The target was a tail protein from a viral metagenome.

Target sequence: MAISSVKAALAVDLAAITTANGYSTNTAKVYKVPKMLHEVDTTYMPAWSVFLINSPALFDNESGVGYELNYGVIAFNKVDVDEDESGDMEDILVLMFEDFVSKMKTGTTLKLDGVQEIRIRDFFPMLDVLKGQAYIPITIHYYGG

Starting minibinder sequence: LPSMKNPIAVRLVEARDKKDPSKIYRTLAFYFSPDGKDAYYIDPKTGKEFTTDEVIVIKVLKNLN

The two are predicted to dock like this:
Amino acid sequence: MAISSVKAALAVDLAAITTANGYSTNTAKVYKVPKMLHEVDTTYMPAWSVFLINSPALFDNESGVGYELNYGVIAFNKVDVDEDESGDMEDILVLMFEDFVSKMKTGTTLKLDGVQEIRIRDFFPMLDVLKGQAYIPITIHYYGG
Amino acid sequence: LPSMKNPIAVRLVEARDKKDPSKIYRTLAFYFSPDGKDAYYIDPKTGKEFTTDEVIVIKVLKNLN
Repeated sequence: MAISSVKAALAVDLAAITTANGYSTNTAKVYKVPKMLHEVDTTYMPAWSVFLINSPALFDNESGVGYELNYGVIAFNKVDVDEDESGDMEDILVLMFEDFVSKMKTGTTLKLDGVQEIRIRDFFPMLDVLKGQAYIPITIHYYGG
Repeated sequence: LPSMKNPIAVRLVEARDKKDPSKIYRTLAFYFSPDGKDAYYIDPKTGKEFTTDEVIVIKVLKNLN
């Protein structure tokens, strides 16, 4: 039950990554299931997908049980077509990543009971001409004890 | 289109092209079965996608679980 609250909080935090909240990214959609780039309609970009991969036990002792909650986060964005292709797709995805890093430090997920740490493990942008995605693996250290 | 399945593991791998053994790609591998036969590969530099029919994993570089 409490672990399911972690994904819900991640989705709320991602949805709050908006220009109205002072971010560079104006999130249009958050998916709570895995999505690949070709599955996301560009009218819903900028978008995020968040999904649990696995949750190995970190420890299980008399003081409690700890888990590594391994989530995948995928960022999706597009550039408008223009004559000079001036919207560098990598730069746009980097801005989404910077906003994500900021939100993970300040959002509601880190405040959940049991959540000890959010570790952002990597950033893999995967580019196409006019659209792209970035895979962002994260680990949330969760103490359920 | 694979849809709605959660991967059980994600890894960074070196994968050899089955049709051209001299071609080796560095890809993300999203695994949907423990034996790795149900998997999705994407080259993060190019965005090119591969199936298990197109490449074979020769080395696991990093677990991204």

All structures and binding outcomes described here were computed, with no experimental measurement behind them.

## Variant 1: positions 3 and 28

In terms of predicted binding, S3I+L28V was a step backward from the parent sequence, which at this point was the starting design. On the binder's second strand, L28 had packed against target F124, M126 and Y135, and the shorter valine no longer reached Y135. I3 only grazed the target, as serine had. Despite some new contacts elsewhere, the backbone hydrogen bond from binder I8 to target N54 was also lost.

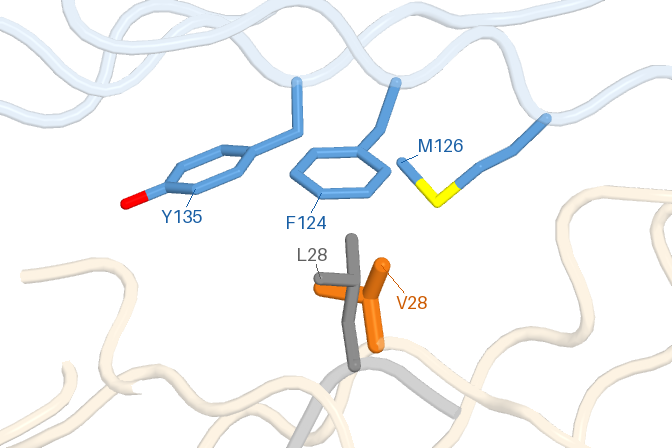
L28V beside target F124, M126 and Y135, with the old side chain in gray, the new one in orange and target residues in blue. The close-ups each come from a single predicted structure, whose polar contacts are dashed; only those that persist from model to model count as bonds in the text.

## Variant 2: positions 7, 28, 63 and 64

Introduced into the binder, P7I+L28I+N63S+L64V gave a predicted affinity that was severely compromised. No reliable complex emerged, so only the old contacts offered clues. Binder P7 had rested on target F51, L28 on the patch around M126, and L64 on F124 and P137, while the N63 backbone had bonded to target R121. The new β-branched side chains may have fitted these surfaces poorly.

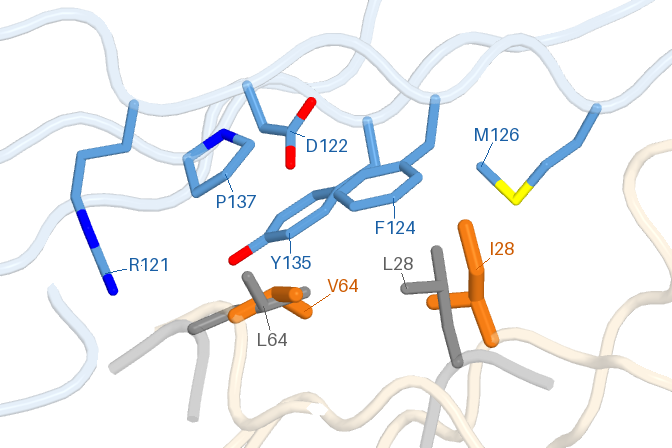
L64V and L28I near target F124, M126, Y135 and P137.

## Variant 3: positions 1 and 64

Swapping in L1Y+L64M was predicted to leave the binder weaker, and its placement became uncertain. Binder L1 had only brushed target H38 and E39, whereas L64 had packed on F124 and P137. Methionine preserves hydrophobic character, and the contacts did not reveal which substitution was responsible.

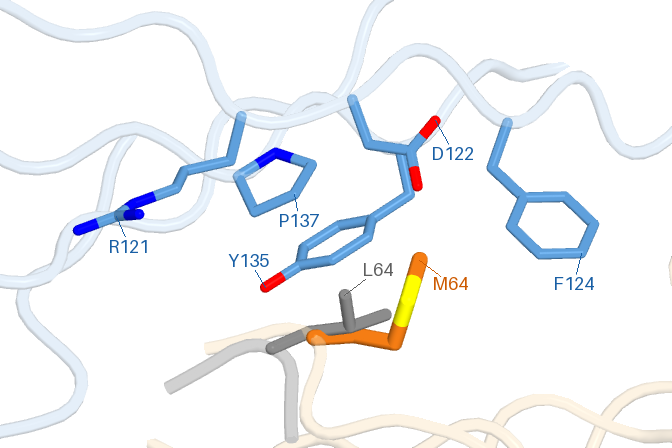
L64M beside target F124, Y135 and P137.

## Variant 4: positions 9, 12, 32 and 42

Against the parent sequence, A9K+L12E+F32Q+I42V likely lost on predicted binding by a wide margin, yielding no dependable pose. Binder L12 had packed on target F124 and I42 on M126, while A9 lay at the edge of target I53 and F32 had no stable contact. Placing new charges on the first strand, next to nonpolar target residues, was a plausible cost.

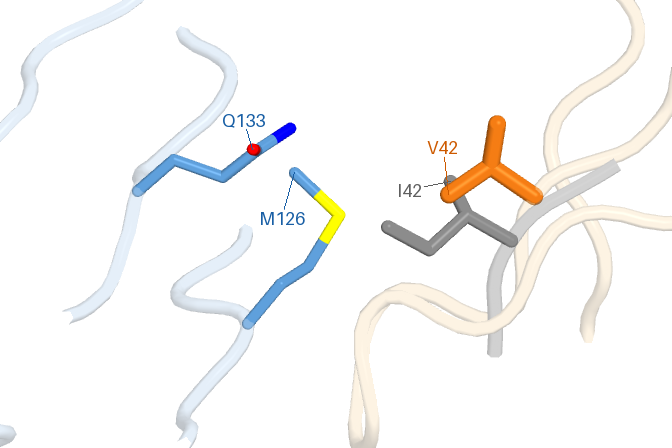
I42V near target M126 and Q133, with the variant laid onto the parent's pose.

## Variant 5: positions 3, 40, 62 and 64

For modelled binding, S3F+Y40R+K62L+L64Q was a large step back, and the binder could not be placed with confidence. S3 had been peripheral, but Y40 had packed on target M36, K62 had formed a salt bridge with D122, and L64 had covered F124. Two hydrophobic contact residues became polar and a charge partner disappeared, any of which could have mattered.

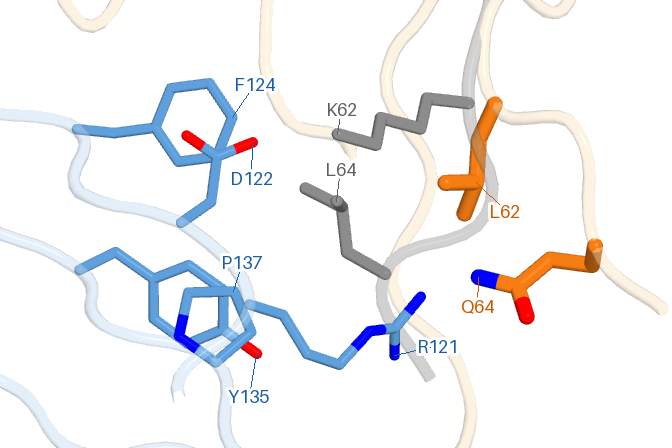
L64Q and K62L near target D122, F124 and P137, with the variant laid onto the parent's pose.

## Variant 6: positions 46 and 65

With T46M+N65D, the computed affinity was conserved. Binder position 46 just skimmed target L127 with either side chain. At the C-terminus, N65 had made a backbone hydrogen bond to target N70; aspartate instead packed on I53 and bonded to N54 and, through its backbone, R121. Other hydrogen bonds came and went, suggesting an even trade, and the parent sequence was kept.

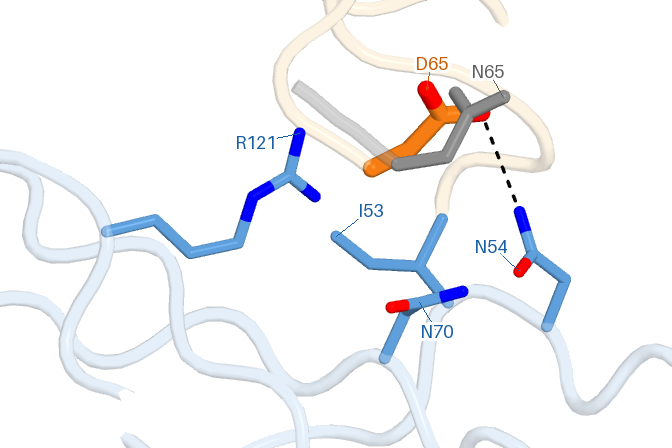
N65D among target I53, N54, N70 and R121.

## Variant 7: positions 5 and 7

The K5I+P7Y substitutions were expected to make a weaker binder, with no well-defined complex. Binder K5 had lightly touched target P34, and P7 had packed on F51. Proline both offers a compact nonpolar surface and restrains the backbone, so tyrosine may have unsettled the loop leading into the first strand.

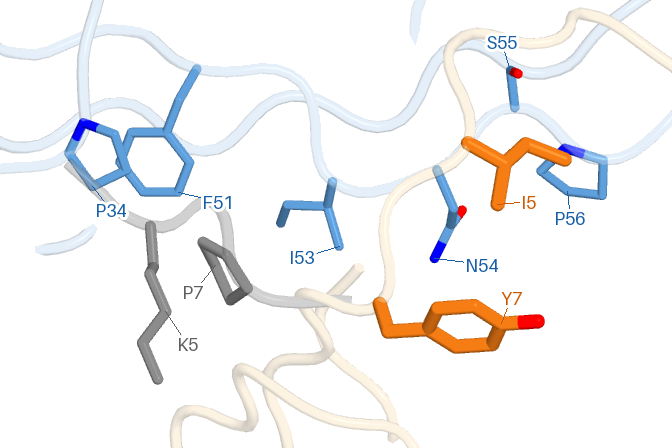
P7Y and K5I near target P34, F51 and I53, with the variant laid onto the parent's pose.

## Variant 8: positions 30 and 65

Compared with the parent sequence, F30I+N65Q likely lost heavily in predicted binding. The binder's F30 had packed against target Y135, and the N65 backbone had bonded to N70. Isoleucine removed an aromatic pairing and glutamine lengthened the terminal side chain, but without a trustworthy pose their effects could not be separated.

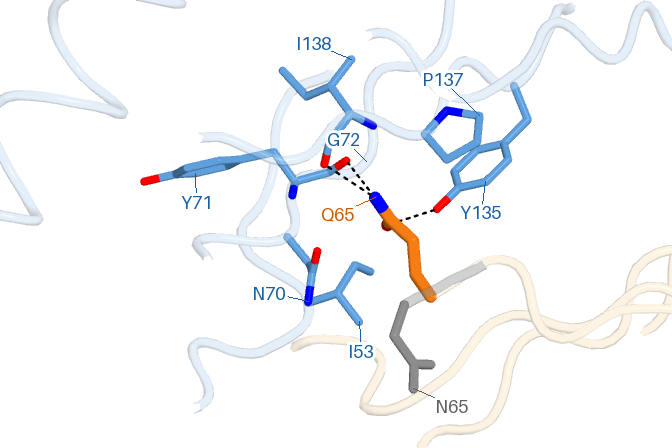
N65Q near target I53, N70, Y135 and P137.

## Variant 9: positions 7 and 62

In terms of computed binding, P7Y+K62Y fell far behind the parent sequence, again without a secure pose. Tyrosine once more replaced the proline lying on target F51, and this time the binder also gave up the lysine paired with target D122. That missing charge may explain why the drop exceeded that of variant 7.

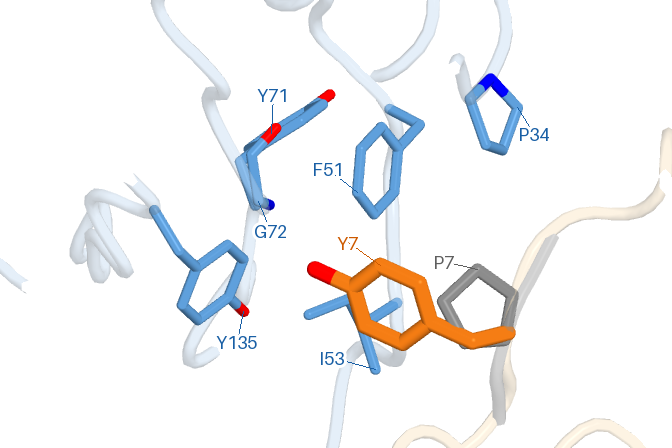
P7Y near target P34, F51 and I53, with the variant laid onto the parent's pose.

## Variant 10: positions 30, 49, 63 and 64

Introducing F30V+E49K+N63K+L64P sharply reduced the predicted affinity and left the binding mode unresolved. Valine removed the binder's ring beside target Y135, and E49K reversed a charge at the edge of target H38. K63 added positive charge near target R121, while proline replaced the leucine on F124 and could have distorted the adjoining backbone.

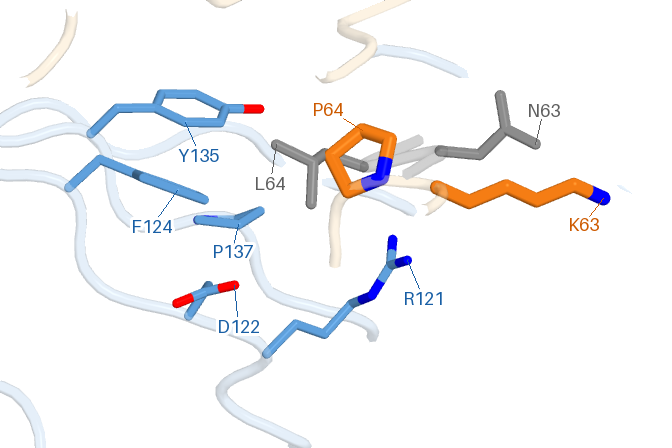
L64P and N63K near target R121, D122 and F124, with the variant laid onto the parent's pose.

## Variant 11: positions 4 and 8

Swapping in M4F+I8N left a weaker binder in the prediction. Binder F4 packed on target P34, K35 and M36, a loop that methionine had only grazed. However, N8 lacked the backbone hydrogen bond that I8 had made to target N54. Asparagine favors strands less than isoleucine does, which may have outweighed the extra packing.

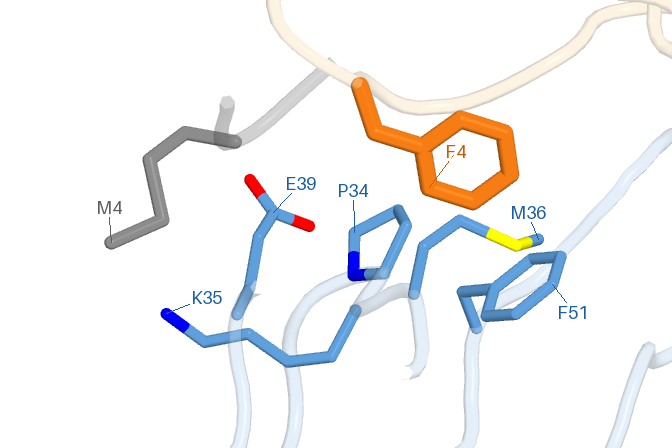
M4F beside target P34, K35 and M36, with the old binder laid onto the new pose.

## Variant 12: positions 3, 42, 43 and 64

Against the parent sequence, S3A+I42V+D43L+L64M likely tied on modelled binding and was not carried forward. Binder V42 still packed on target M126, L43 remained marginal, and A3 had no lasting contact. M64 kept target F124, exchanged P137 for D122 and added a backbone bond to Y135. Packing gained elsewhere appeared to offset lost backbone bonds to target N54 and R121. Valine 42 and methionine 64 could therefore be tolerated, at least in this combination.

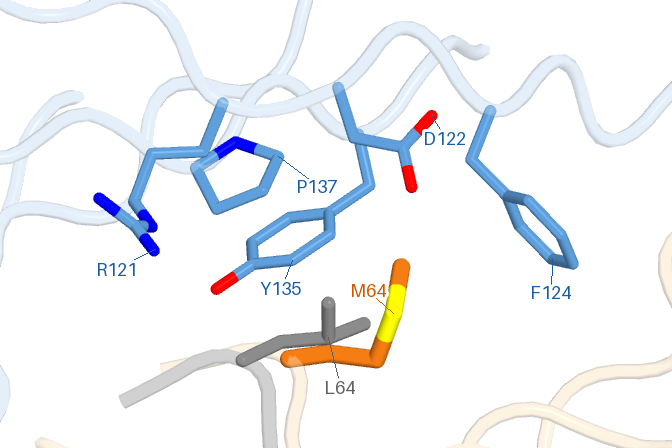
L64M beside target D122, F124 and Y135.

## Variant 13: positions 42, 44, 47 and 65

In terms of predicted binding, I42V+P44M+G47A+N65Q was an improvement, and it became the new parent sequence. Binder V42 and M44 preserved the earlier packing around target M126 and F124, while A47 supplied a methyl group against M126, which glycine had scarcely reached.

The longer Q65 packed on target I53, Y135 and P137. It hydrogen-bonded to Y135 and the Y71 backbone, and its own backbone bonded to N54. Elsewhere, binder E49 gained a bond to target H38, while L12 left F124. No substitution was isolated, but the good fit of glutamine here suggested that F30I had been the liability in variant 8.

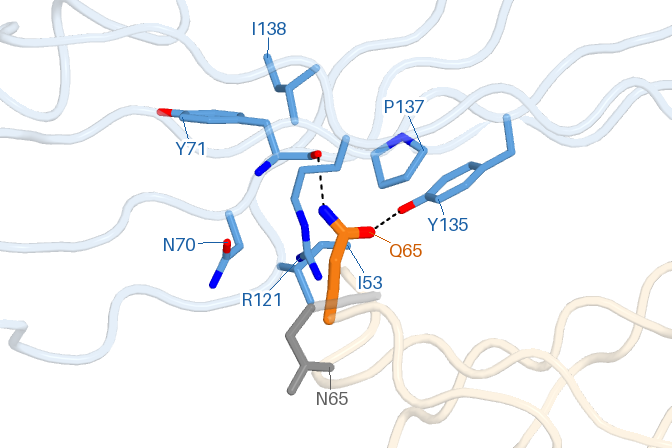
N65Q among target I53, Y71, Y135 and P137.

## Variant 14: positions 7, 8, 43 and 47

Added to the new parent sequence, P7S+I8V+D43G+A47S gave a greatly compromised predicted affinity and no convincing pose. Serines replaced the binder's nonpolar P7, on target F51 and I53, and A47, on M126. I8V shortened the residue whose backbone bonded to target N54, and glycine at the marginal position 43 may have loosened the third strand.

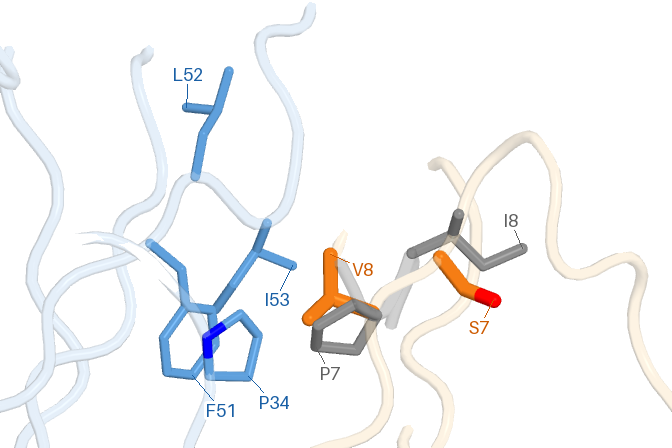
P7S and I8V near target P34, F51, L52 and I53.

## Variant 15: positions 40 and 64

The Y40W+L64E pair was computed to weaken binding. Binder W40 kept the packing on target M36 and extended it to H38. E64 still lay on target F124 but brought a negative charge close to D122, a probable source of repulsion. The backbone bonds from binder I8 and Q65 to target N54 also disappeared.

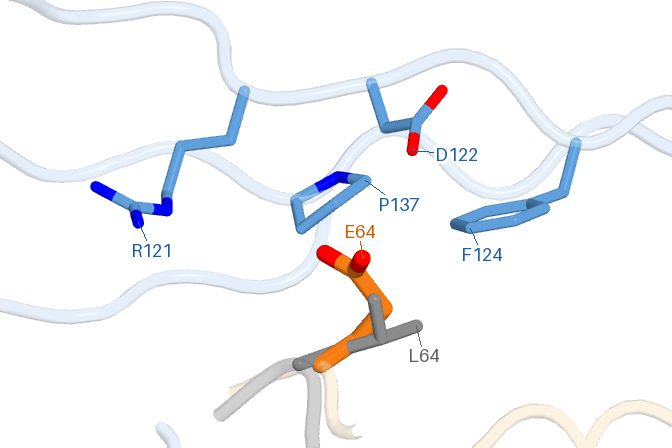
L64E beside target R121, D122 and F124.

## Variant 16: positions 62 and 65

Relative to the parent sequence, K62L+Q65H likely lost a great deal of predicted binding, and its pose was unreliable. Binder L62 could not form the salt bridge to target D122. Histidine's rigid ring may also have been unable to reproduce glutamine's hydrogen bonds to target Y71 and Y135.

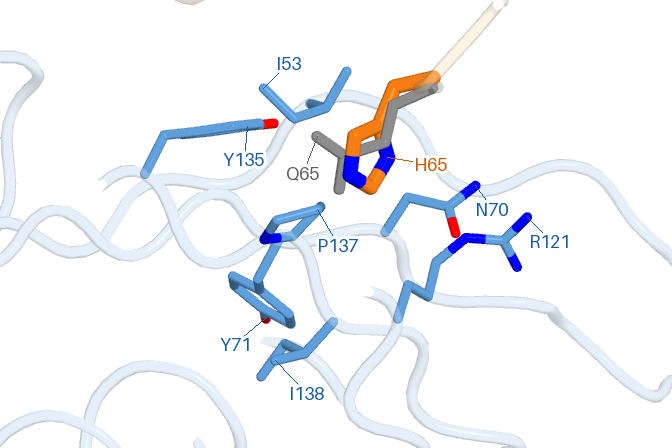
Q65H near target I53, Y71, Y135 and P137.

## Variant 17: positions 30, 45, 64 and 65

For predicted binding, F30H+K45R+L64E+Q65V was a major step backward, with no credible complex. Binder K45 had been only at the fringe of target L127. The other substitutions put a more polar ring where F30 had met target M36 and Y135, placed an acid near D122 again, and removed the hydrogen-bonding amide of Q65. Each was a plausible contributor.

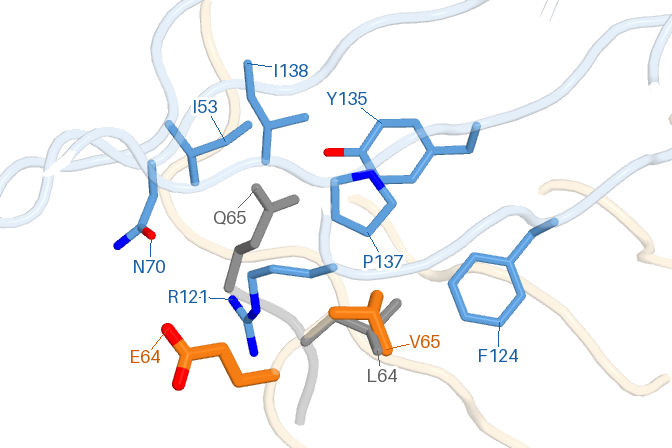
Q65V and L64E near target I53, F124, Y135 and P137, with the variant laid onto the parent's pose.

## Variant 18: positions 32 and 49

Introduced into the binder, F32Q+E49W gave a predicted affinity that was greatly improved, and this variant became the parent sequence. On the binder's fourth strand, E49 had packed on and bonded to target H38. Tryptophan instead packed on M36 and Q133 and hydrogen-bonded to Q133, as suits a broad ring carrying a donor group.

The gain came even though binder F30 left target M36, M44 left M126 and P7 left I53. Position 32 had no stable target contact before or after, making W49 the likelier cause, although it was not tested alone.

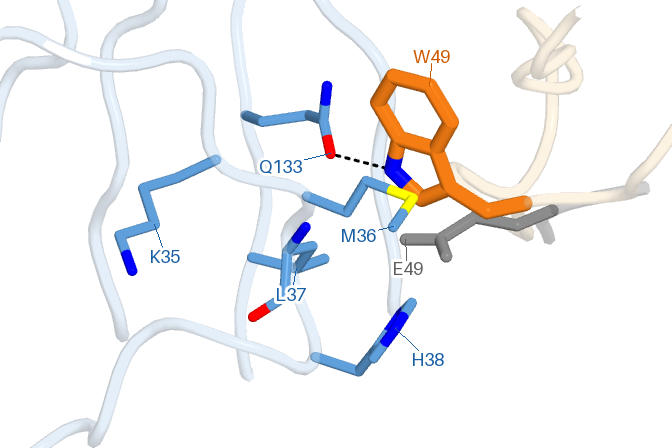
E49W among target M36, H38 and Q133.

## Variant 19: positions 11, 49, 56 and 65

Swapping in R11Q+W49E+I56V+Q65N was predicted to leave a much weaker binder, so the parent sequence was retained. Binder positions 11 and 56 made no consistent target contact either way. E49 returned to target H38, giving up M36 and Q133. The shorter N65 only skimmed the site where glutamine had packed on target I53, N70 and P137 and bonded to N54, Y71, Y135 and I138. A regained salt bridge from binder K62 to target D122 did not compensate, supporting a role for W49, Q65 or both.

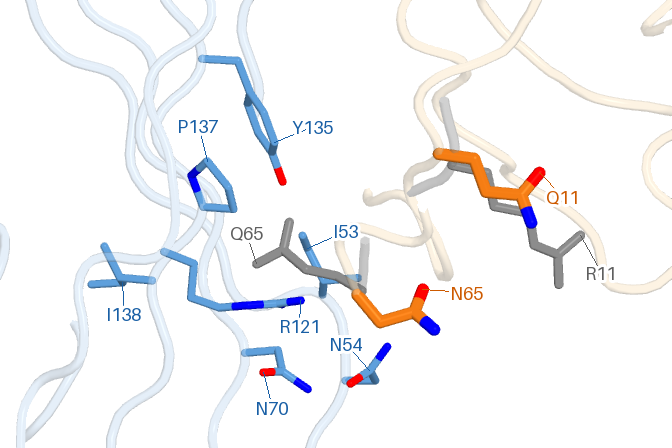
Q65N and R11Q, with target I53, N54, N70, Y135 and P137.

## What the predictions favor

The best design was variant 18, carrying F32Q+I42V+P44M+G47A+E49W+N65Q. It had a confidently modelled interface and was predicted to bind far better than the starting design.

Final sequence: LPSMKNPIAVRLVEARDKKDPSKIYRTLAFYQSPDGKDAYYVDMKTAKWFTTDEVIVIKVLKNLQ

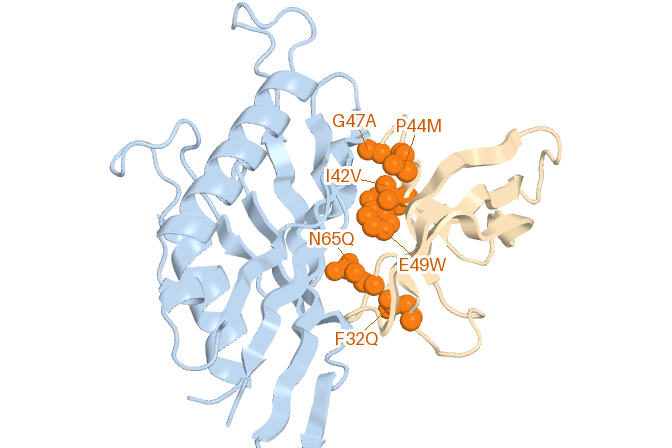
The whole final complex, with the target in pale blue, the binder in pale orange and side chains that differ from the start as orange spheres.

The predictions favored nonpolar coverage of target F124, M126 and Y135. Binder L28 spanned that patch, with V10 and aromatic F30 on Y135, V42 and A47 on M126, and M44 and L64 on F124. Beside it, they favored aromatic residues at binder positions 40 and 49 against target M36, with W49 also bonding to Q133.

At the binder's ends, they favored compact P7 on target F51, N6 bonding to the L52 backbone, strand-forming I8 alongside N54, and a glutamine at 65 long enough to combine packing on I53 and P137 with hydrogen bonding.

Substitutions mostly shared their outcomes with others, so the cautions are inferences. The predictions disfavored replacing P7, L28 or F30, shortening Q65, and putting polar or acidic residues at position 64, near target F124 and D122. Variants lacking K62 also fared poorly, although its salt bridge was absent from the final model.